Side-chain replacements in a minibinder against a DUF982 protein

A tryptophan, the only one in the target sequence, lies among alanines, larger nonpolar residues and acidic side chains in a mostly helical binding site. The target is a DUF982 domain-containing protein from Alphaproteobacteria, and the binder is a 67-residue minibinder that meets it with two helices and their connecting loop. All structures are computed rather than measured, as is every verdict on whether binding rises, falls or holds.

Target sequence: MLKNALRPRDTGAATEKQLALQFLLDAWEEAAYEGVDRDCIATAAIFAALSELISTYGEEPVAVMCQRLPERVRGGEFSLISTRQ

Starting binder sequence: SSEEVAALAKQKAATRAVMGKVLKKVQASPEVSEEQKKRAKESYDRIMKTMEKTLAKAVKKSEEEKS

Structure prediction before any mutation:
């Protein structure tokens, strides 16, 4: 039973990503409902993500990744509504 | 400055609130292995330790401004 805590065939990469997203979205919305400023929640998520990436890859590779973020943002990669006009 | 210290303290509280909820949800999940729960706790501790370091640096800088 314990060796099947995660069902191998049902817990592939896509399932793990979905579960991780569920945890993050649930926590985000709970914090917002409790009155935490949404801008602070977004900043906390960025801080946590960068801290974890740096722990994995080091500061310099993460800094290089961040250098490309402005173009990705202006290109609409993270937008639901186009700001191009 | 004292404004920077106040802003970082607020940010630390928000980070703890959000990331603490993530950790609790992970630890409560029967689908998450004990190894993954341990890694989640270590990640939470690291995130909060990094935030404490940043806040402590701002406090020290503010104290130097008083000298």
């Amino acid at each position: 039973m314990l060796k099947n805590a995660l069902r191998p065939r049902d817990t592939g990469a896509a399932t793990e990503k979905q579960l991780a997203l569920q945890f993050l979205l649930d926590a985000w919305e709970e914090a917002a409902y409790e009155g935490v400023d949404r801008d602070c929640i977004a900043t906390a998520a960025i801080f946590a993500a960068l801290s974890e990436l740096i722990s994995t890859y080091g500061e310099e590779p993460v800094a290089v990744m961040c250098q490309r973020l402005p173009e990705r943002v202006r290109g609409g990669e993270f937008s639901l509504i186009s700001t191009r006009q | 400055s004292s404004e920077e210290v106040a802003a970082l303290a607020k940010q630390k509280a928000a980070t703890r609130a959000v990331m603490g909820k993530v950790l609790k949800k992970v630890q409560a999940s029967p689908e998450v292995s004990e190894e993954q729960k341990k890694r989640a706790k270590e990640s939470y501790d690291r995130i909060m330790k990094t935030m404490e370091k940043t806040l402590a640096k701002a406090v020290k800088k503010s104290e130097e401004e008083k000298s």

Each mutant is made from the template, meaning the best design so far, and compared with it. Replacements are always in the binder.

Problem 1. What follows from changing Lys10 to Ala and Thr50 to Ser? Solution. The mutant scores below the starting design, which remains the template. Lys10, in the first helix, forms a salt bridge with target Asp37 and touches target Cys40, while Thr50, in the second, rests against target Phe47. Shorter side chains could weaken either patch, but the mutant cannot be placed reliably on the target.

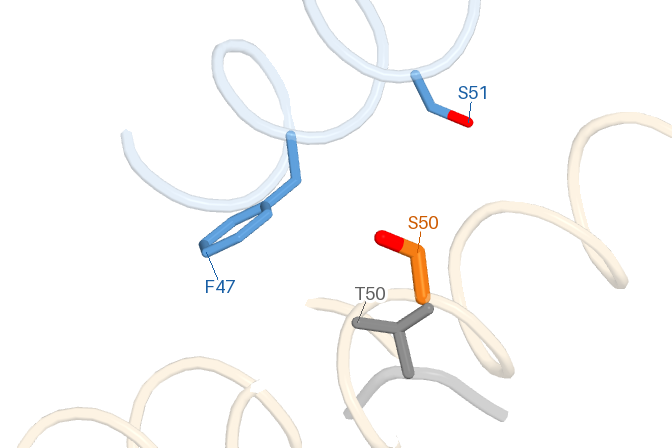
Thr50 to Ser, with the old side chain gray, the new one orange, and target Phe47 and Ser51 blue. Here and below, any dashes link polar atoms that lie close in one sampled model; the text goes by what most predictions agree on, which may be fewer bonds.

Problem 2. How does the binder fare with Lys25 to His and Arg46 to Glu? Solution. The pair is predicted to impair binding and is set aside. In the template, Lys25 pairs with target Glu30, and Arg46 with target Glu52. The mutant's binding geometry is uncertain, but histidine is mostly neutral and glutamate negative, so both salt bridges are probably forfeited.

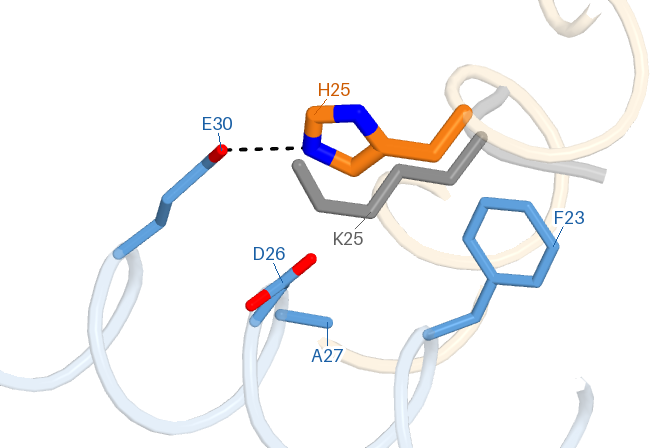
Lys25 to His beside target Phe23, Asp26, Ala27 and Glu30.

Problem 3. What is the effect of Val18 to Leu in the first helix? Solution. This mutant scores far above the template and takes its place. Valine reaches only target Ile41, whereas leucine also meets target Leu24, Ala27, Trp28, Ala44 and Ala45. The longer side chain appears to fill a nonpolar pocket beside the tryptophan that valine leaves largely empty.

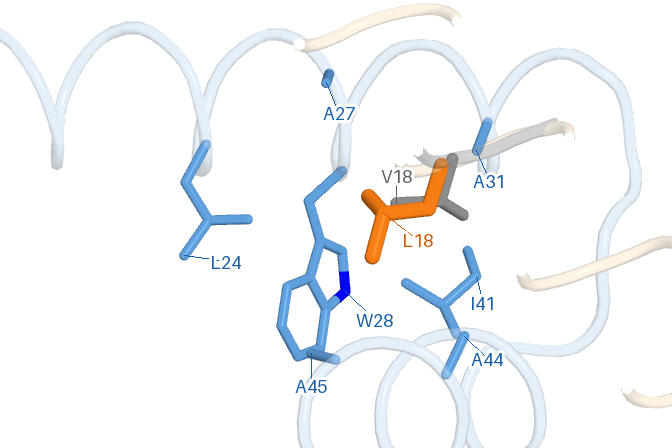
Val18 to Leu among target Leu24, Ala27, Trp28, Ile41, Ala44 and Ala45.

Problem 4. One position along, what does Met19 to Phe do? Solution. It underperforms in silico, so methionine stays. Met19 lies against target Ala48. The ring keeps that contact and adds target Ala44 and Ala45, but binder Leu18 loses touch with Ala44. A rigid ring may crowd its neighbor, so added contacts need not mean a better fit.

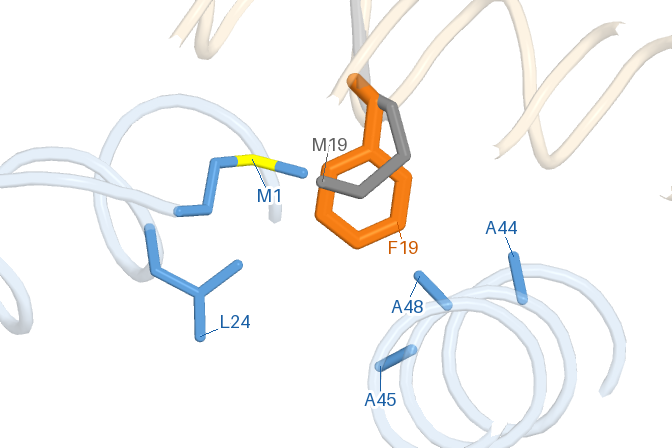
Met19 to Phe near target Leu24, Ala44, Ala45 and Ala48.

Problem 5. How does Lys25 to Leu compare with the template? Solution. It is predicted to destabilize the complex greatly and is dropped. Lysine lays its chain along target Phe23, Asp26 and Ala27 and offers its charge to target Glu30. No dependable arrangement emerges for the mutant, but leucine presumably lacks the charge and reach that suit this partly acidic surface.

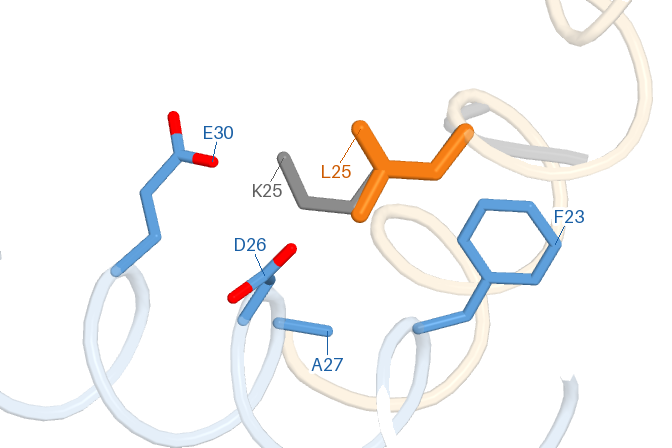
Lys25 to Leu with target Phe23, Asp26, Ala27 and Glu30.

Problem 6. What happens with Lys21 to Arg plus Ser43 to Thr? Solution. The mutant scores far below the template, which stands. Arg21 keeps lysine's contacts, including the salt bridge to target Glu34. In the second helix, Thr43 touches target Glu52 without serine's hydrogen bond, and binder Arg46 loses its hydrogen bond to target Ser55. Those losses may contribute, though neither replacement is tested alone.

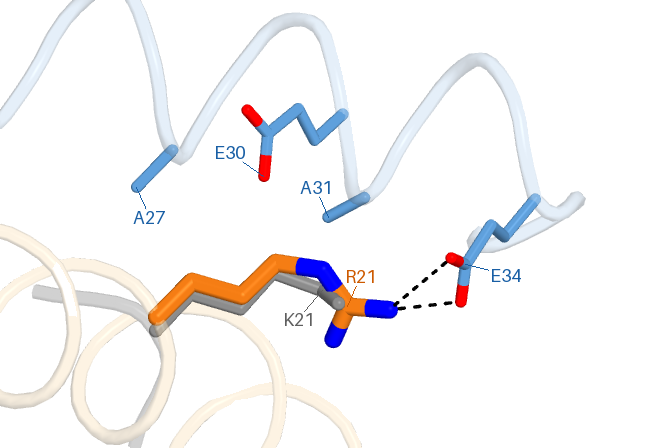
Lys21 to Arg beside target Ala27, Glu30, Ala31 and Glu34.

Problem 7. Where do Ala17 to Ile and Arg39 to Lys leave the design? Solution. Together they are predicted to improve binding, and both carry forward. Ala17 only grazes target Val36, while isoleucine settles against both Val36 and target Ala31. Binder Lys21 also gains a salt bridge to target Glu30. Position 39 has no lasting contact either way, so broader nonpolar packing at 17 is the likelier explanation.

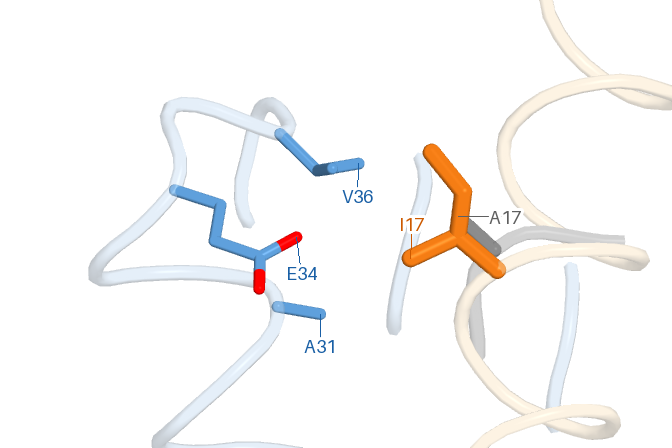
Ala17 to Ile near target Ala31, Glu34 and Val36.

Problem 8. What results from Glu31 to Met together with Arg46 to His? Solution. The mutant underperforms in silico and is not kept. In the loop, Glu31 contacts target Arg9, partly through a backbone hydrogen bond, whereas methionine merely brushes target Leu19. His46 hydrogen-bonds to target Ser51 but lacks arginine's salt bridge to target Glu52. Either loss could matter, as could binder Ile17 parting from target Ala31.

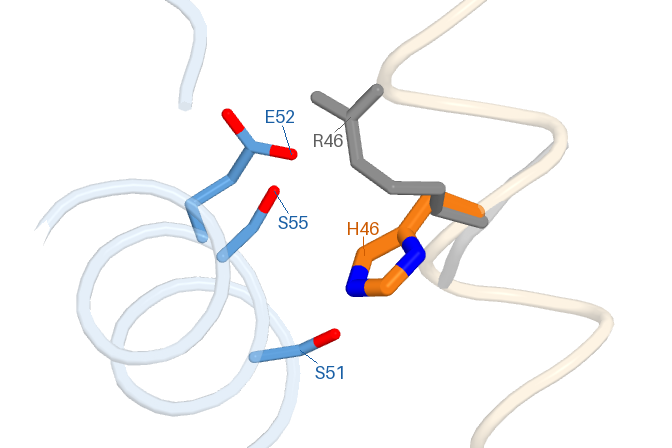
Arg46 to His with target Ser51, Glu52 and Ser55.

Problem 9. How does Gln11 to Leu, in the first helix, affect the complex? Solution. Leucine is predicted to stabilize it and joins the template. Glutamine touches target Thr43, and leucine extends that contact to target Ala44. The methyl groups of these small residues probably favor a hydrocarbon partner over a polar amide.

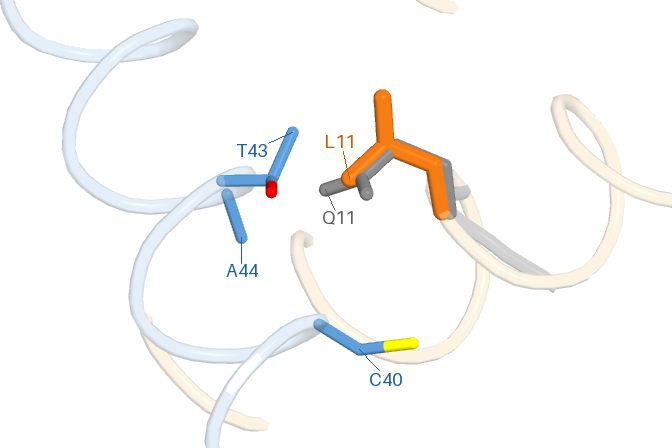
Gln11 to Leu beside target Cys40, Thr43 and Ala44.

Problem 10. What does changing Lys39 to Arg do? Solution. The mutant scores about level with the template, so lysine stays. Neither side chain engages the target steadily, and a new hydrogen bond from binder Gln36 to target Glu16 brings no evident benefit. This reversal supports Ile17 as the useful replacement in mutant 7.

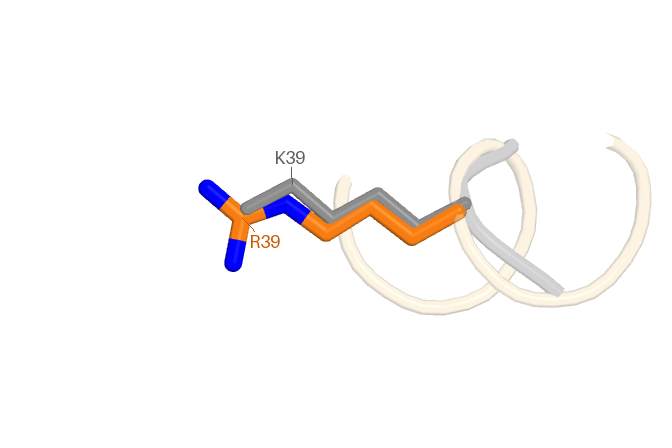
Lys39 to Arg, with no target residue near enough to be drawn.

Problem 11. How do Leu11 to Phe and Lys25 to Gln perform together? Solution. They are predicted to impair binding severely, and neither is retained. The model gives no trustworthy placement from which to read new contacts. Glutamine cannot reproduce the salt bridge to target Glu30, which fits mutant 5. Phenylalanine might also crowd target Thr43 and Ala44, where leucine sits, but its share is unknown.

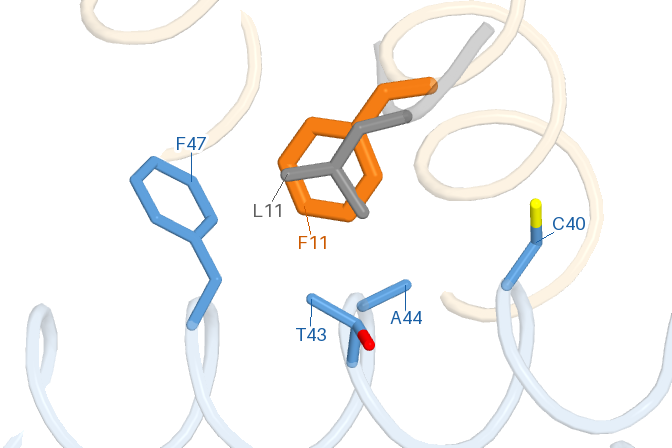
Leu11 to Phe near target Cys40, Thr43, Ala44 and Phe47.

Problem 12. What is the outcome of Leu18 to Val with Lys38 to Glu? Solution. This mutant scores far below the template and is discarded. Valine withdraws from target Trp28 and the nearby alanines, keeping only target Ile41, and binder Ile17 loses target Ala31. Position 38 makes no persistent contact before or after. Given mutant 3, the underfilled pocket is the probable cause.

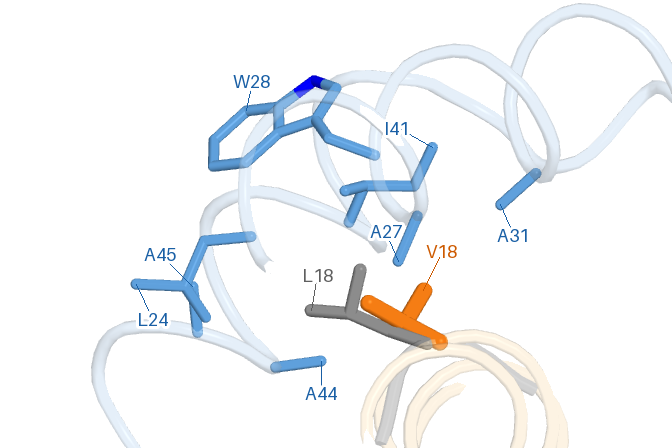
Leu18 to Val among target Ala27, Trp28, Ile41, Ala44 and Ala45.

Problem 13. What follows from Val26 to Ala and Leu55 to Tyr? Solution. The mutant outperforms the template in silico and succeeds it. Alanine preserves valine's contact with target Phe23, and binder Val22 now reaches that ring too. Neither residue at 55, in the second helix, holds a steady target contact. A smaller residue at 26 may let the first helix settle around Phe23, but an indirect effect of tyrosine cannot be excluded.

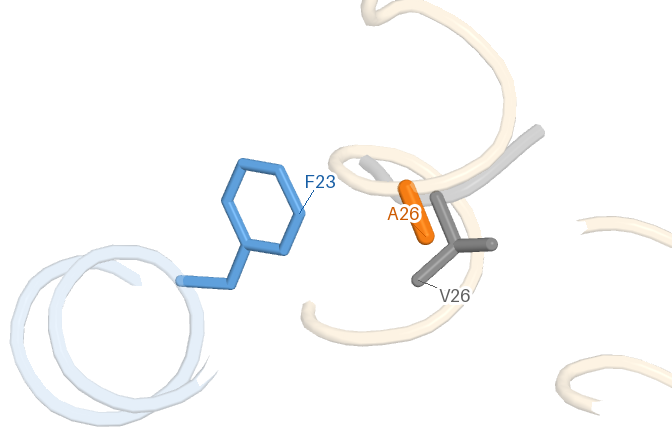
Val26 to Ala beside target Phe23.

Problem 14. In the loop, how does Ser29 to Val fare? Solution. It is predicted to destabilize the complex sharply, so serine remains. Both side chains lie against target Phe23, and the contacts do not explain the result. One possibility is that branched valine fits the loop's backbone shape poorly.

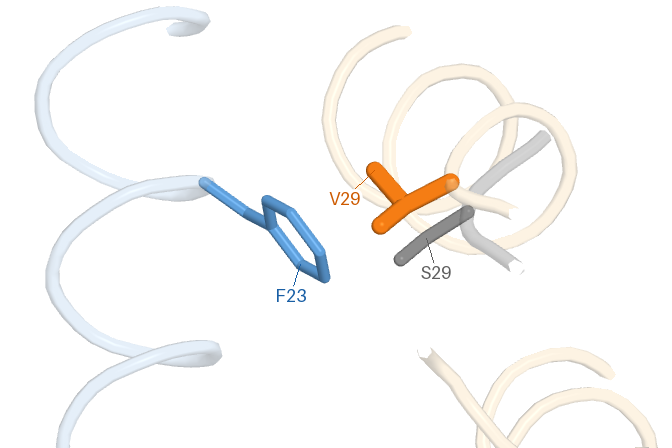
Ser29 to Val next to target Phe23.

Problem 15. What is the effect of Lys21 to His? Solution. The mutant scores below the template and is passed over. Lysine forms salt bridges with target Glu30 and Glu34. Histidine touches Glu30 and hydrogen-bonds to Glu34, but loses both bridges and the contact with target Ala31. Binder Leu18 also slips from target Leu24. This acidic patch seems poorly served by a short, mostly neutral ring.

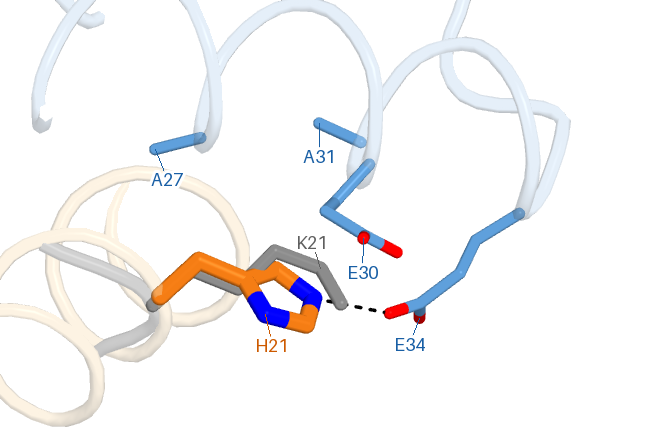
Lys21 to His with target Ala27, Glu30, Ala31 and Glu34.

Problem 16. What happens on changing Leu18 to Lys? Solution. The mutant underperforms heavily in silico, and leucine is kept. Leucine sits among target Leu24, Trp28, Ile41 and neighboring alanines, while the lysine mutant finds no convincing position on the target. Burying a charge in that nonpolar pocket would probably be costly, so length alone seems insufficient.

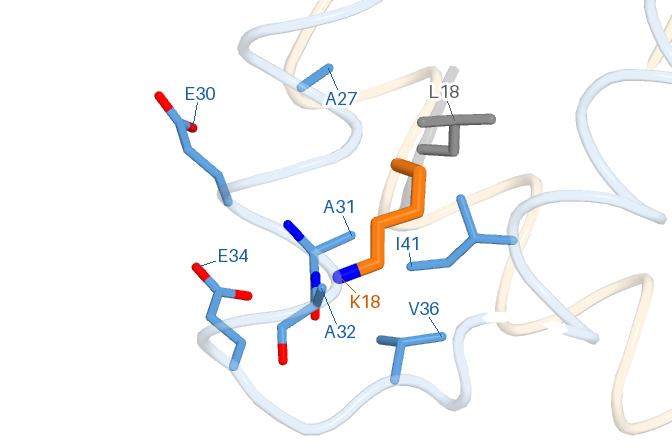
Leu18 to Lys, laid onto the earlier design's pose, near target Ala27, Glu30, Ala31, Glu34, Val36 and Ile41.

Problem 17. How does the design respond to Val32 to Ala and Ile47 to Ser? Solution. The pair is predicted to impair binding greatly and is not adopted. Val32 rests on target Phe23, whereas alanine only skims it and target Leu19. In the second helix, Ile47 presses against target Ala48 and Glu52, while serine hardly reaches Ala48. Lost nonpolar packing plausibly outweighs the extra contacts made by binder Arg46.

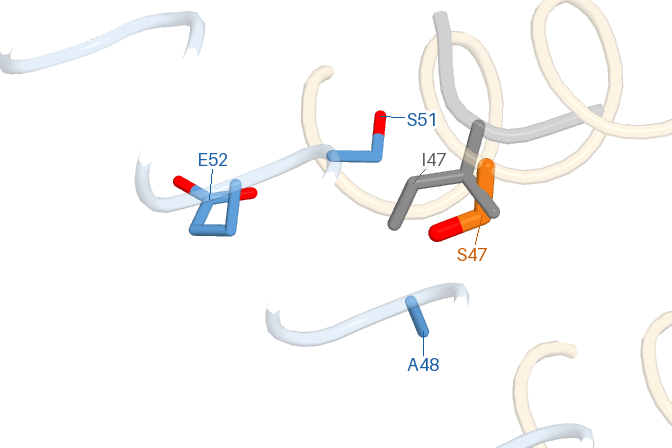
Ile47 to Ser near target Ala48, Ser51 and Glu52.

Problem 18. What results when Lys10 to Pro accompanies Val32 to Ala? Solution. Predicted binding is essentially unchanged, and the template stays. Proline gives up lysine's contacts with target Asp37 and Cys40, Ala32 again only skims the target, and binder Leu18 loses target Leu24 and Ala44. The contacts do not explain this tolerance. It does point to Ile47 to Ser as the main liability in mutant 17.

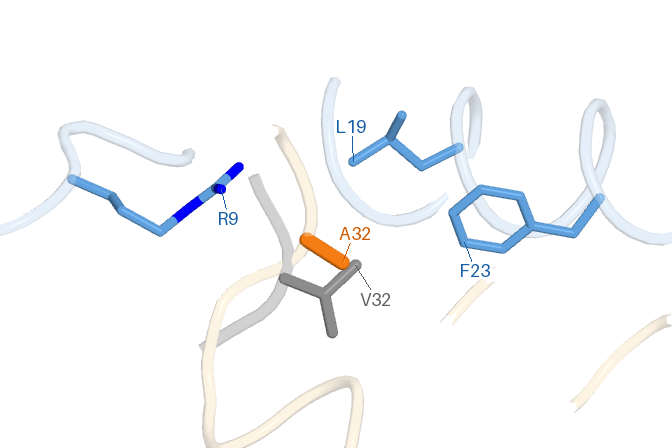
Val32 to Ala with target Arg9, Leu19 and Phe23.

The best design overall is mutant 13, which scores far above the start and has a confidently predicted interface. It carries Gln11 to Leu, Ala17 to Ile, Val18 to Leu, Val26 to Ala, Arg39 to Lys and Leu55 to Tyr.

Final binder sequence: SSEEVAALAKLKAATRILMGKVLKKAQASPEVSEEQKKKAKESYDRIMKTMEKTYAKAVKKSEEEKS

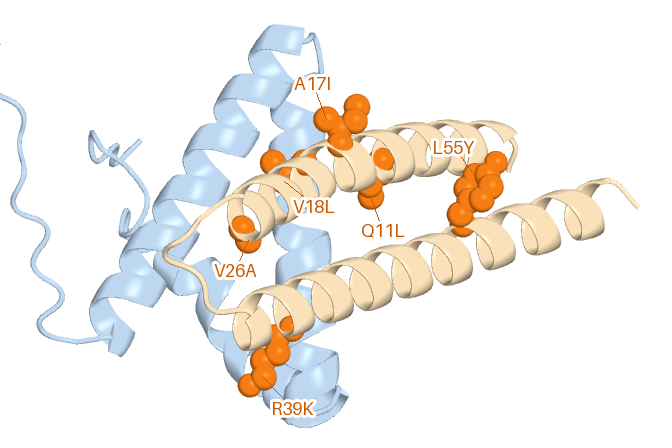
The whole final complex, with the target pale blue, the binder pale orange, and side chains that differ from the start as orange spheres.

Against this target, the predictions favor a nonpolar face on the binder's first helix, centered on Leu18 in the pocket beside target Trp28. Leu11 and Ile17 extend that face, and flexible Met19 is preferred to phenylalanine. Alongside it, they favor lysines at 21 and 25, whose chains lie on the target helix while their charges meet its glutamates.

Around target Phe23, the favored binder has small residues, Ser29 and Ala26, although the latter is tested only with Tyr55. In the second helix, paired replacements suggest keeping bulky, nonpolar Ile47, along with Ser43 and Arg46 as polar partners for target Glu52. Binder positions 10, 32 and 39 appear more tolerant. The predictions argue against a shorter or charged side chain at 18, loss of positive charge at 21 or 25, valine at 29 and, with less certainty, a small polar residue at 47.